# Mutations at the interface of a minibinder with a HutD family protein

The target was a HutD family protein from Burkholderiales: MKLISFDDLVATPWKNGGGVTRELACWPAGAALDDFLWRISIAEVNRSGPFSVFPGVDRVITLLEGDGMQLSFADGERHALTTPLLPYRFCGERNVNAQLAGAAS

The starting binder had 84 residues: MRKKGDRVILSLELPEEIFRKIYRELRDKMSEEEIIELLANKIVEEAKKVLFSDKEFQKKVLEAAGKEKKEAVKVYRELAKEEQ

Structure prediction before any mutation:
Amino acid sequence: MKLISFDDLVATPWKNGGGVTRELACWPAGAALDDFLWRISIAEVNRSGPFSVFPGVDRVITLLEGDGMQLSFADGERHALTTPLLPYRFCGERNVNAQLAGAAS
Amino acid sequence: MRKKGDRVILSLELPEEIFRKIYRELRDKMSEEEIIELLANKIVEEAKKVLFSDKEFQKKVLEAAGKEKKEAVKVYRELAKEEQ
Repeated sequence: MKLISFDDLVATPWKNGGGVTRELACWPAGAALDDFLWRISIAEVNRSGPFSVFPGVDRVITLLEGDGMQLSFADGERHALTTPLLPYRFCGERNVNAQLAGAAS
Repeated sequence: MRKKGDRVILSLELPEEIFRKIYRELRDKMSEEEIIELLANKIVEEAKKVLFSDKEFQKKVLEAAGKEKKEAVKVYRELAKEEQ
């Protein structure tokens, strides 16, 4: 198993300025965003705002640190991502907005 | 601490076609919810490879990795080999 320093990962700022994403791994190695079989990333979400739309891709996300966030989808569905390590799957083509304020215990 | 007030999430992305293939391979062995949990465990496994400067945060990631089910880990490894 190869260990990687978090600070050495390439950080990609979000267009909206609300976070930073770092790719941890992808398969095949070196695959592009339209050519991977799976991709794993870690994101620091600093501010409420939209997530990127990713058509044709399923996303499975989990909270690792912080008080969590409320995910609000364009169709009115909401999900509280507040339990660490509990996964939530959604279709990447959905428009989702994350709200950081007031994420409760 | 690498952030102040930040939330940190891990994300797994895979093409819908790949998720459907995984579901077909595993549906006789486990539920869709268990498949999603298996995929989330892959996320945590990859996070274990990253050295975080915050020792409490690193500890949380390692504890999460220890919660994997043996059967799910075996199936996941076989799928990863076939998709090379």

The site centred on target strands spanning Arg39–Val45 and Asp58–Glu65. The binder's strand, residues 7–15, made backbone hydrogen bonds to both, while its three helices covered neighbouring surface. All structures and binding effects described here, however plausible, were computed and not measured. Each design was made from the best one so far, called the parent sequence.

## The binder strand

The R7H, L12R, A47I variant was predicted to be far better able to bind the target. Binder Arg12 added a salt bridge to target Asp58, and Ile47 packed against target Leu24 and Ile40, where alanine had only grazed Leu24. Binder His7 kept the backbone bond to target Val45 but exchanged Leu63 and Met69 for Asp67. This design alone could not apportion the gain, and all three mutations were carried forward.

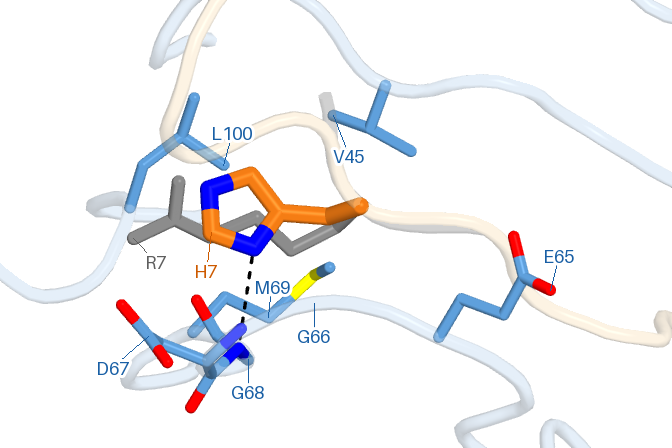
R7H near target Val45, Asp67, Gly68 and Leu100, with the old side chain gray, the new one orange and target residues blue. Only one of the repeated predictions is pictured each time, with dashes for its possible hydrogen bonds; the discussion ignores those that don't recur across predictions.

The reversion R12L was expected to weaken the complex greatly and was discarded. Leucine still touched target Ile40 but lost the Asp58 salt bridge and the packing against Val60, and the binder shifted. In this parent sequence, arginine apparently helped to hold the pose.

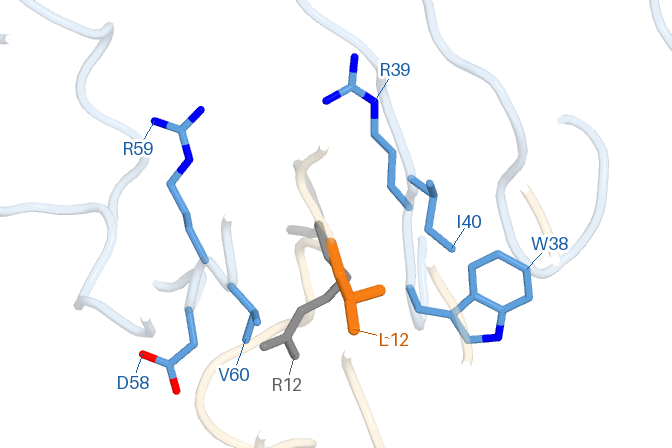
R12L beside target Ile40, Asp58 and Val60.

## Strand side chains and their surroundings

E13Q with E78W was expected to lower affinity sharply and was not kept. Binder Glu13 had formed salt bridges with target Arg39 and Arg59, and Glu78, in the third helix, with target Arg89. The variant could not be placed reliably. Losing acidic partners for these arginines was a plausible cause, although neither mutation was tested alone.

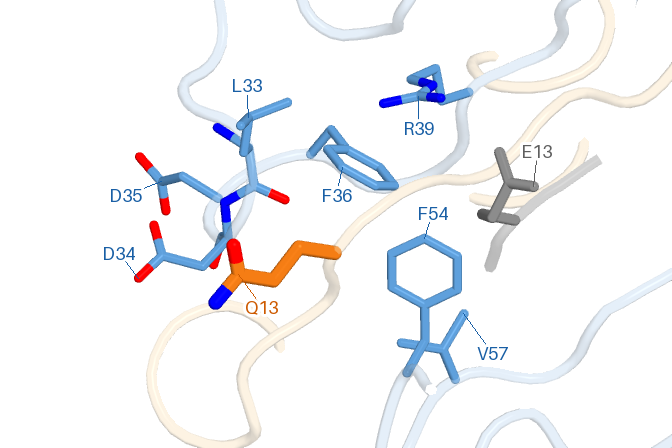
E13Q, laid onto the parent pose, near target Phe36, Arg39 and Phe54.

Together, L10M, K60V and E68D rendered the binder far less potent in the prediction, so the parent sequence stood. Binder Leu10 had lain against target Ile40 and Leu64. In the third helix, Lys60 had paired with target Glu65, and Glu68 had hydrogen-bonded to target Thr62. No dependable pose emerged to show what replaced these contacts.

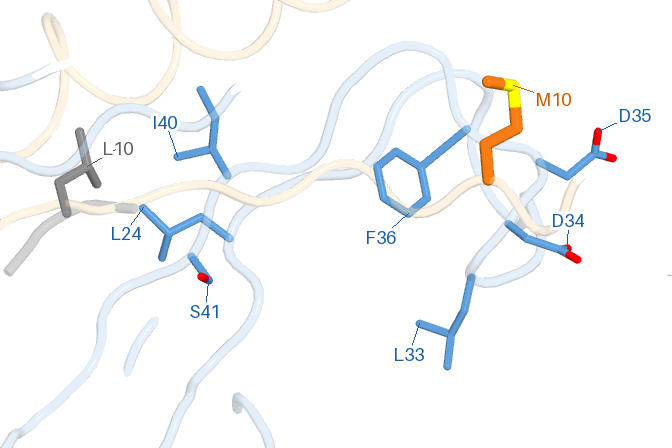
L10M, laid onto the parent pose, with target Leu24, Ile40 and Ser41.

For I9T, predicted binding was essentially flat, and isoleucine was retained. Threonine preserved the backbone bond to target Ala43 and contact with Ile61 and Leu63, but no longer packed against Ala43, Val45 or Thr62. Some of this nonpolar contact therefore seemed dispensable.

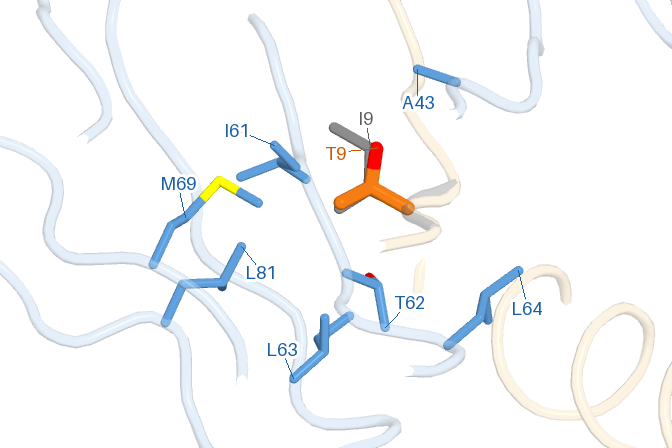
I9T among target Ala43, Ile61 and Leu63.

I9R, V50W and F57W, when placed in the parent sequence, shifted modelled binding very unfavorably and were dropped. Binder Ile9 had occupied a largely hydrophobic patch, loop residue Val50 had touched target Phe6, and Phe57 had contacted target Phe6, Ile42, Leu64 and Glu65. A buried charge or oversized rings may have interfered, but the variant's pose was too uncertain to tell.

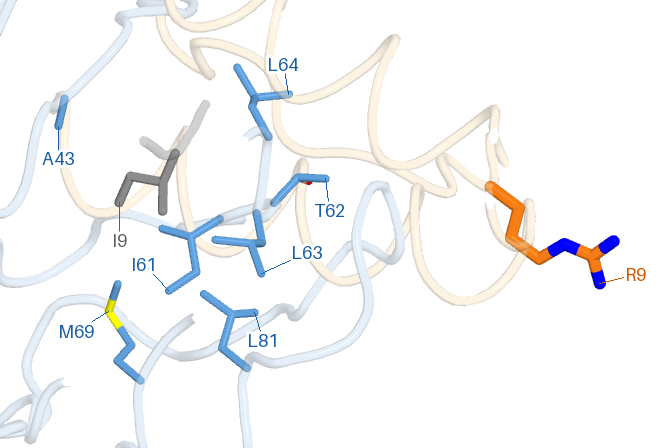
I9R, laid onto the parent pose, among target Ile61, Leu63 and Met69.

The H7K, F52G, V75Y variant was predicted to be much less able to bind and was set aside. Binder Lys7 lost hydrogen bonds to the backbone of target Asp67 and Gly68, gaining one to Ala101. Glycine removed the binder loop's Phe52 contact with target Phe6, while Tyr75 kept valine's partners, target Asp58 and Arg89. Either loss could have contributed.

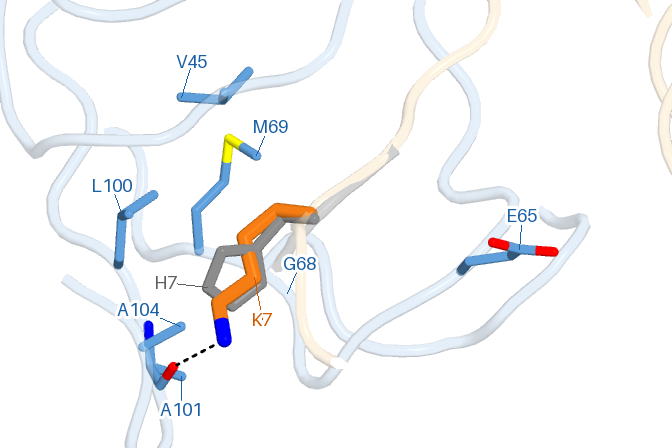
H7K near target Gly68, Met69, Leu100 and Ala101.

## The third helix and adjacent strand

K60E was expected to weaken the complex substantially, and lysine stayed. Binder Lys60 had rested on target Leu64 and formed a salt bridge with Glu65, whereas glutamate scarcely reached either. The reversal probably replaced attraction with repulsion.

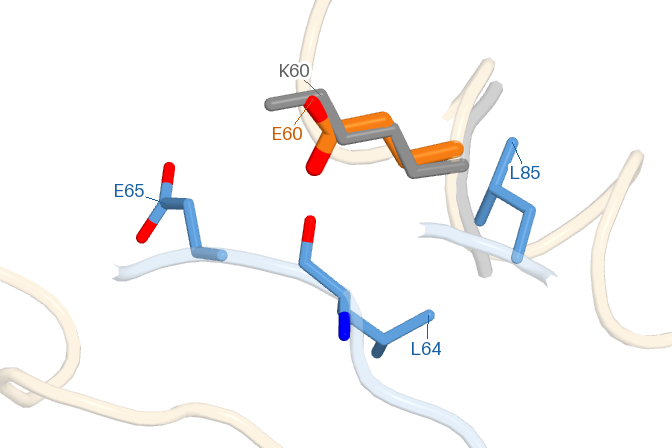
K60E beside target Leu64, Glu65 and Leu85.

I9L, L14I and E68G were expected to leave affinity roughly intact and were not adopted. Both strand positions kept their backbone bonds, and binder Leu9 packed against target Val45, Leu63 and Met69. Binder Gly68 gave up the hydrogen bond to target Thr62, suggesting that this bond was not essential.

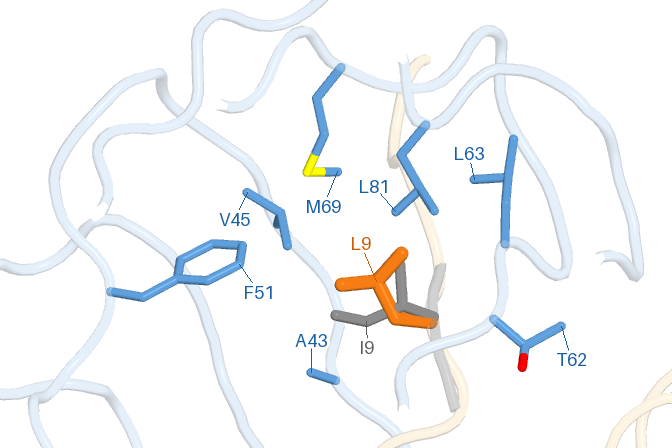
I9L among target Ala43, Val45, Leu63 and Met69.

E63Y, A64H and V75W rendered the modelled binder less potent, leaving the parent sequence unchanged. Contact with target Leu85 passed from binder position 63 to His64. Binder Trp75 still met target Asp58 but no longer Arg89. The larger side chains may have fitted this helix face poorly, though their effects were not separated.

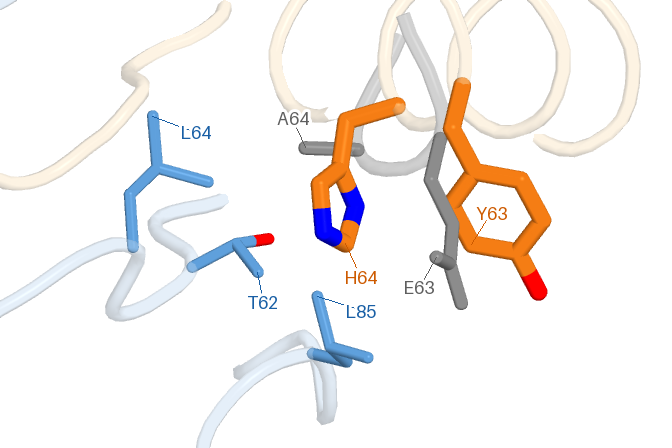
A64H and E63Y near target Thr62, Leu64 and Leu85.

## The strand, helices and N-terminal loop

For H7T with I18T, predicted binding was up, and this design became the parent sequence. In the first helix, Thr18 retained packing against target Phe36 and Leu37 and added a hydrogen bond to the Phe36 backbone, which isoleucine's side chain cannot make. Binder Thr7 kept its bonds to target Val45 and Gly68 but lost Asp67 and Leu100. Small hydroxyl-bearing residues may suit such exposed backbone, although neither mutation could be credited alone.

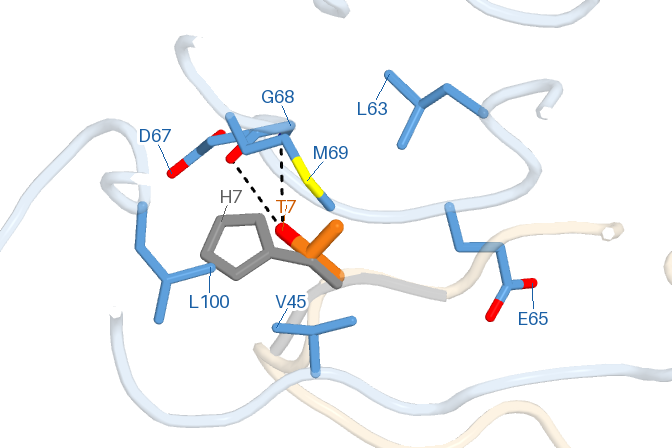
H7T near target Val45, Asp67 and Gly68.

E68R, placed in this new parent sequence, shifted computed binding very unfavorably and was rejected. Arginine still touched target Val60 but lost glutamate's hydrogen bonds to Thr62. The binder moved, and its Thr7 lost the backbone bond to target Val45. Because glycine had been tolerated here, arginine's bulk or positive charge was a likelier cause than the missing Thr62 bonds.

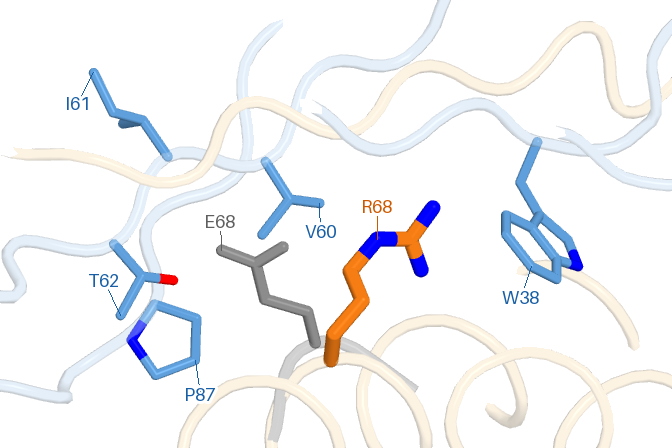
E68R beside target Val60, Thr62 and Pro87.

R12L, now tested alongside Thr7 and Thr18, was expected to raise affinity and was carried forward. Leucine again gave up the salt bridge to target Asp58, but this time kept both Ile40 and Val60 and added Trp38. Fuller hydrophobic packing may have outweighed the lost charge pair. The contacts did not reveal how the threonines reversed the earlier result.

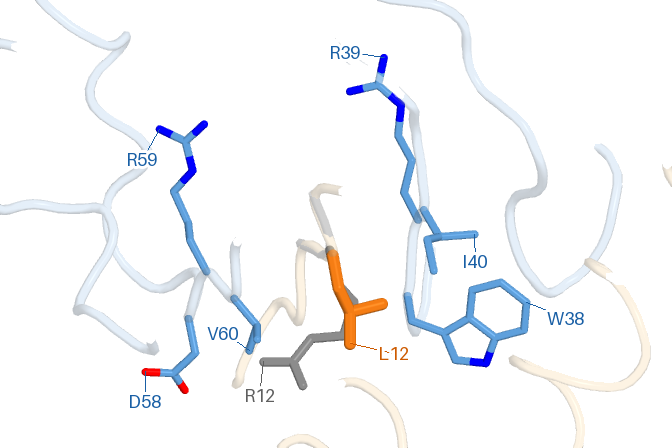
R12L with target Trp38, Ile40, Asp58 and Val60.

E63D with E68A left the binder about equally potent in the prediction, and neither was kept. Binder Asp63 still reached target Leu85. Ala68 lost the hydrogen bonds to target Thr62 and only brushed Val60, again suggesting that those bonds contributed little.

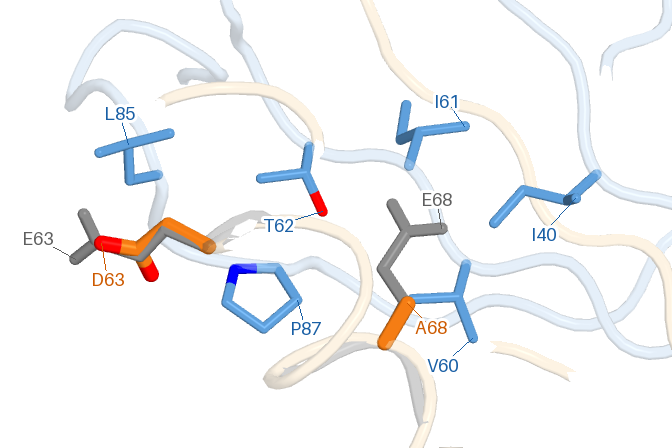
E68A and E63D near target Val60, Thr62 and Leu85.

For T18V with V75D, predicted binding was sharply down, and the parent sequence stood. Binder Val18, lacking a hydroxyl, lost the bond to target Phe36 and most contact with Leu37. Binder Asp75 made no lasting contact where valine had met target Asp58 and Arg89, perhaps because Asp58 repelled it. Either mutation could have been responsible.

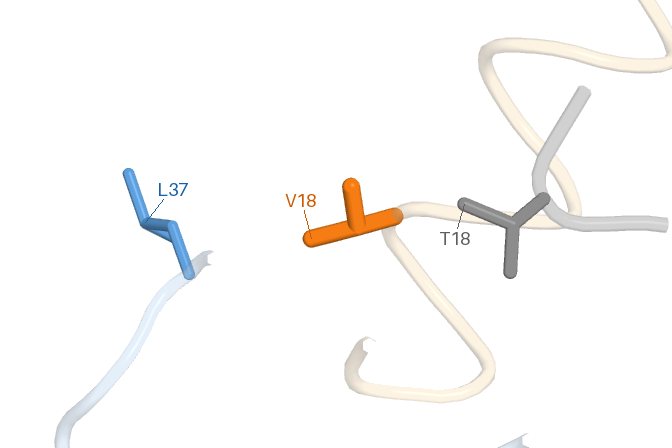
T18V near target Leu37, with the old binder laid onto the new pose.

R2F, placed in the parent sequence, left modelled binding about where it was and was not adopted. This loop position exchanged a salt bridge with target Glu65 for packing against Phe6 and Ile42, apparently an even trade.

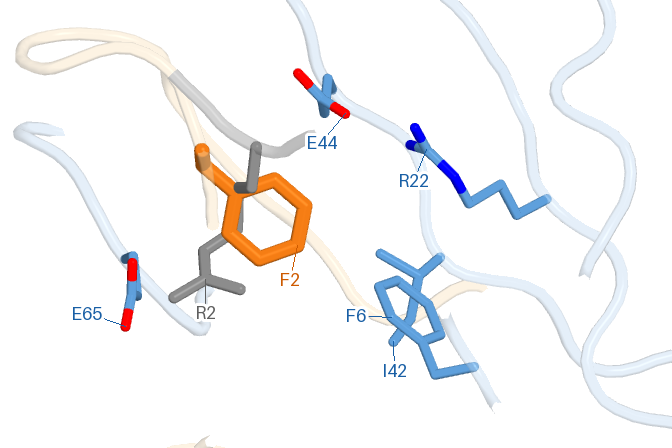
R2F among target Phe6, Ile42, Glu44 and Glu65.

## The whole interface

The best design carried R7T, I18T and A47I and was predicted to bind far better than the start, with a confidently modelled interface: MRKKGDTVILSLELPEETFRKIYRELRDKMSEEEIIELLANKIVEEIKKVLFSDKEFQKKVLEAAGKEKKEAVKVYRELAKEEQ

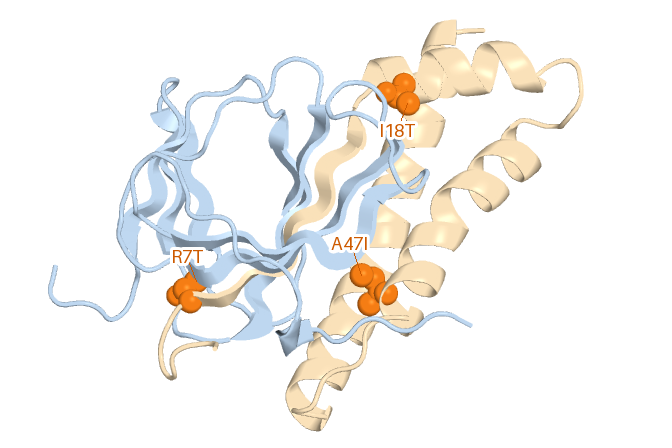
The final complex, with the target pale blue, the binder pale orange and side chains that differ from the start as orange spheres.

The predictions favored a binder strand paired with both target strands and carrying uncharged packing residues: isoleucine, leucine or threonine at position 9, and leucine at 10. Position 12 depended on context, favoring arginine in one background and leucine, against target Trp38, Ile40 and Val60, once Thr7 and Thr18 were present. Those threonines, which bonded to target backbone, and binder Ile47, against target Leu24 and Ile40, arrived in favorable combinations. Binder Lys60 opposite target Glu65 was the clearest charge preference, while positions 2 and 68 allowed some latitude.

The predictions argued most directly against glutamate at binder position 60 and arginine at 68. Less certainly, because the mutations came in groups, they disfavored removing the acids at 13 and 78, the ring at 52 or the hydroxyl at 18, placing a charge at 9 or 75, and crowding positions 50, 57 and 75 with larger aromatic side chains.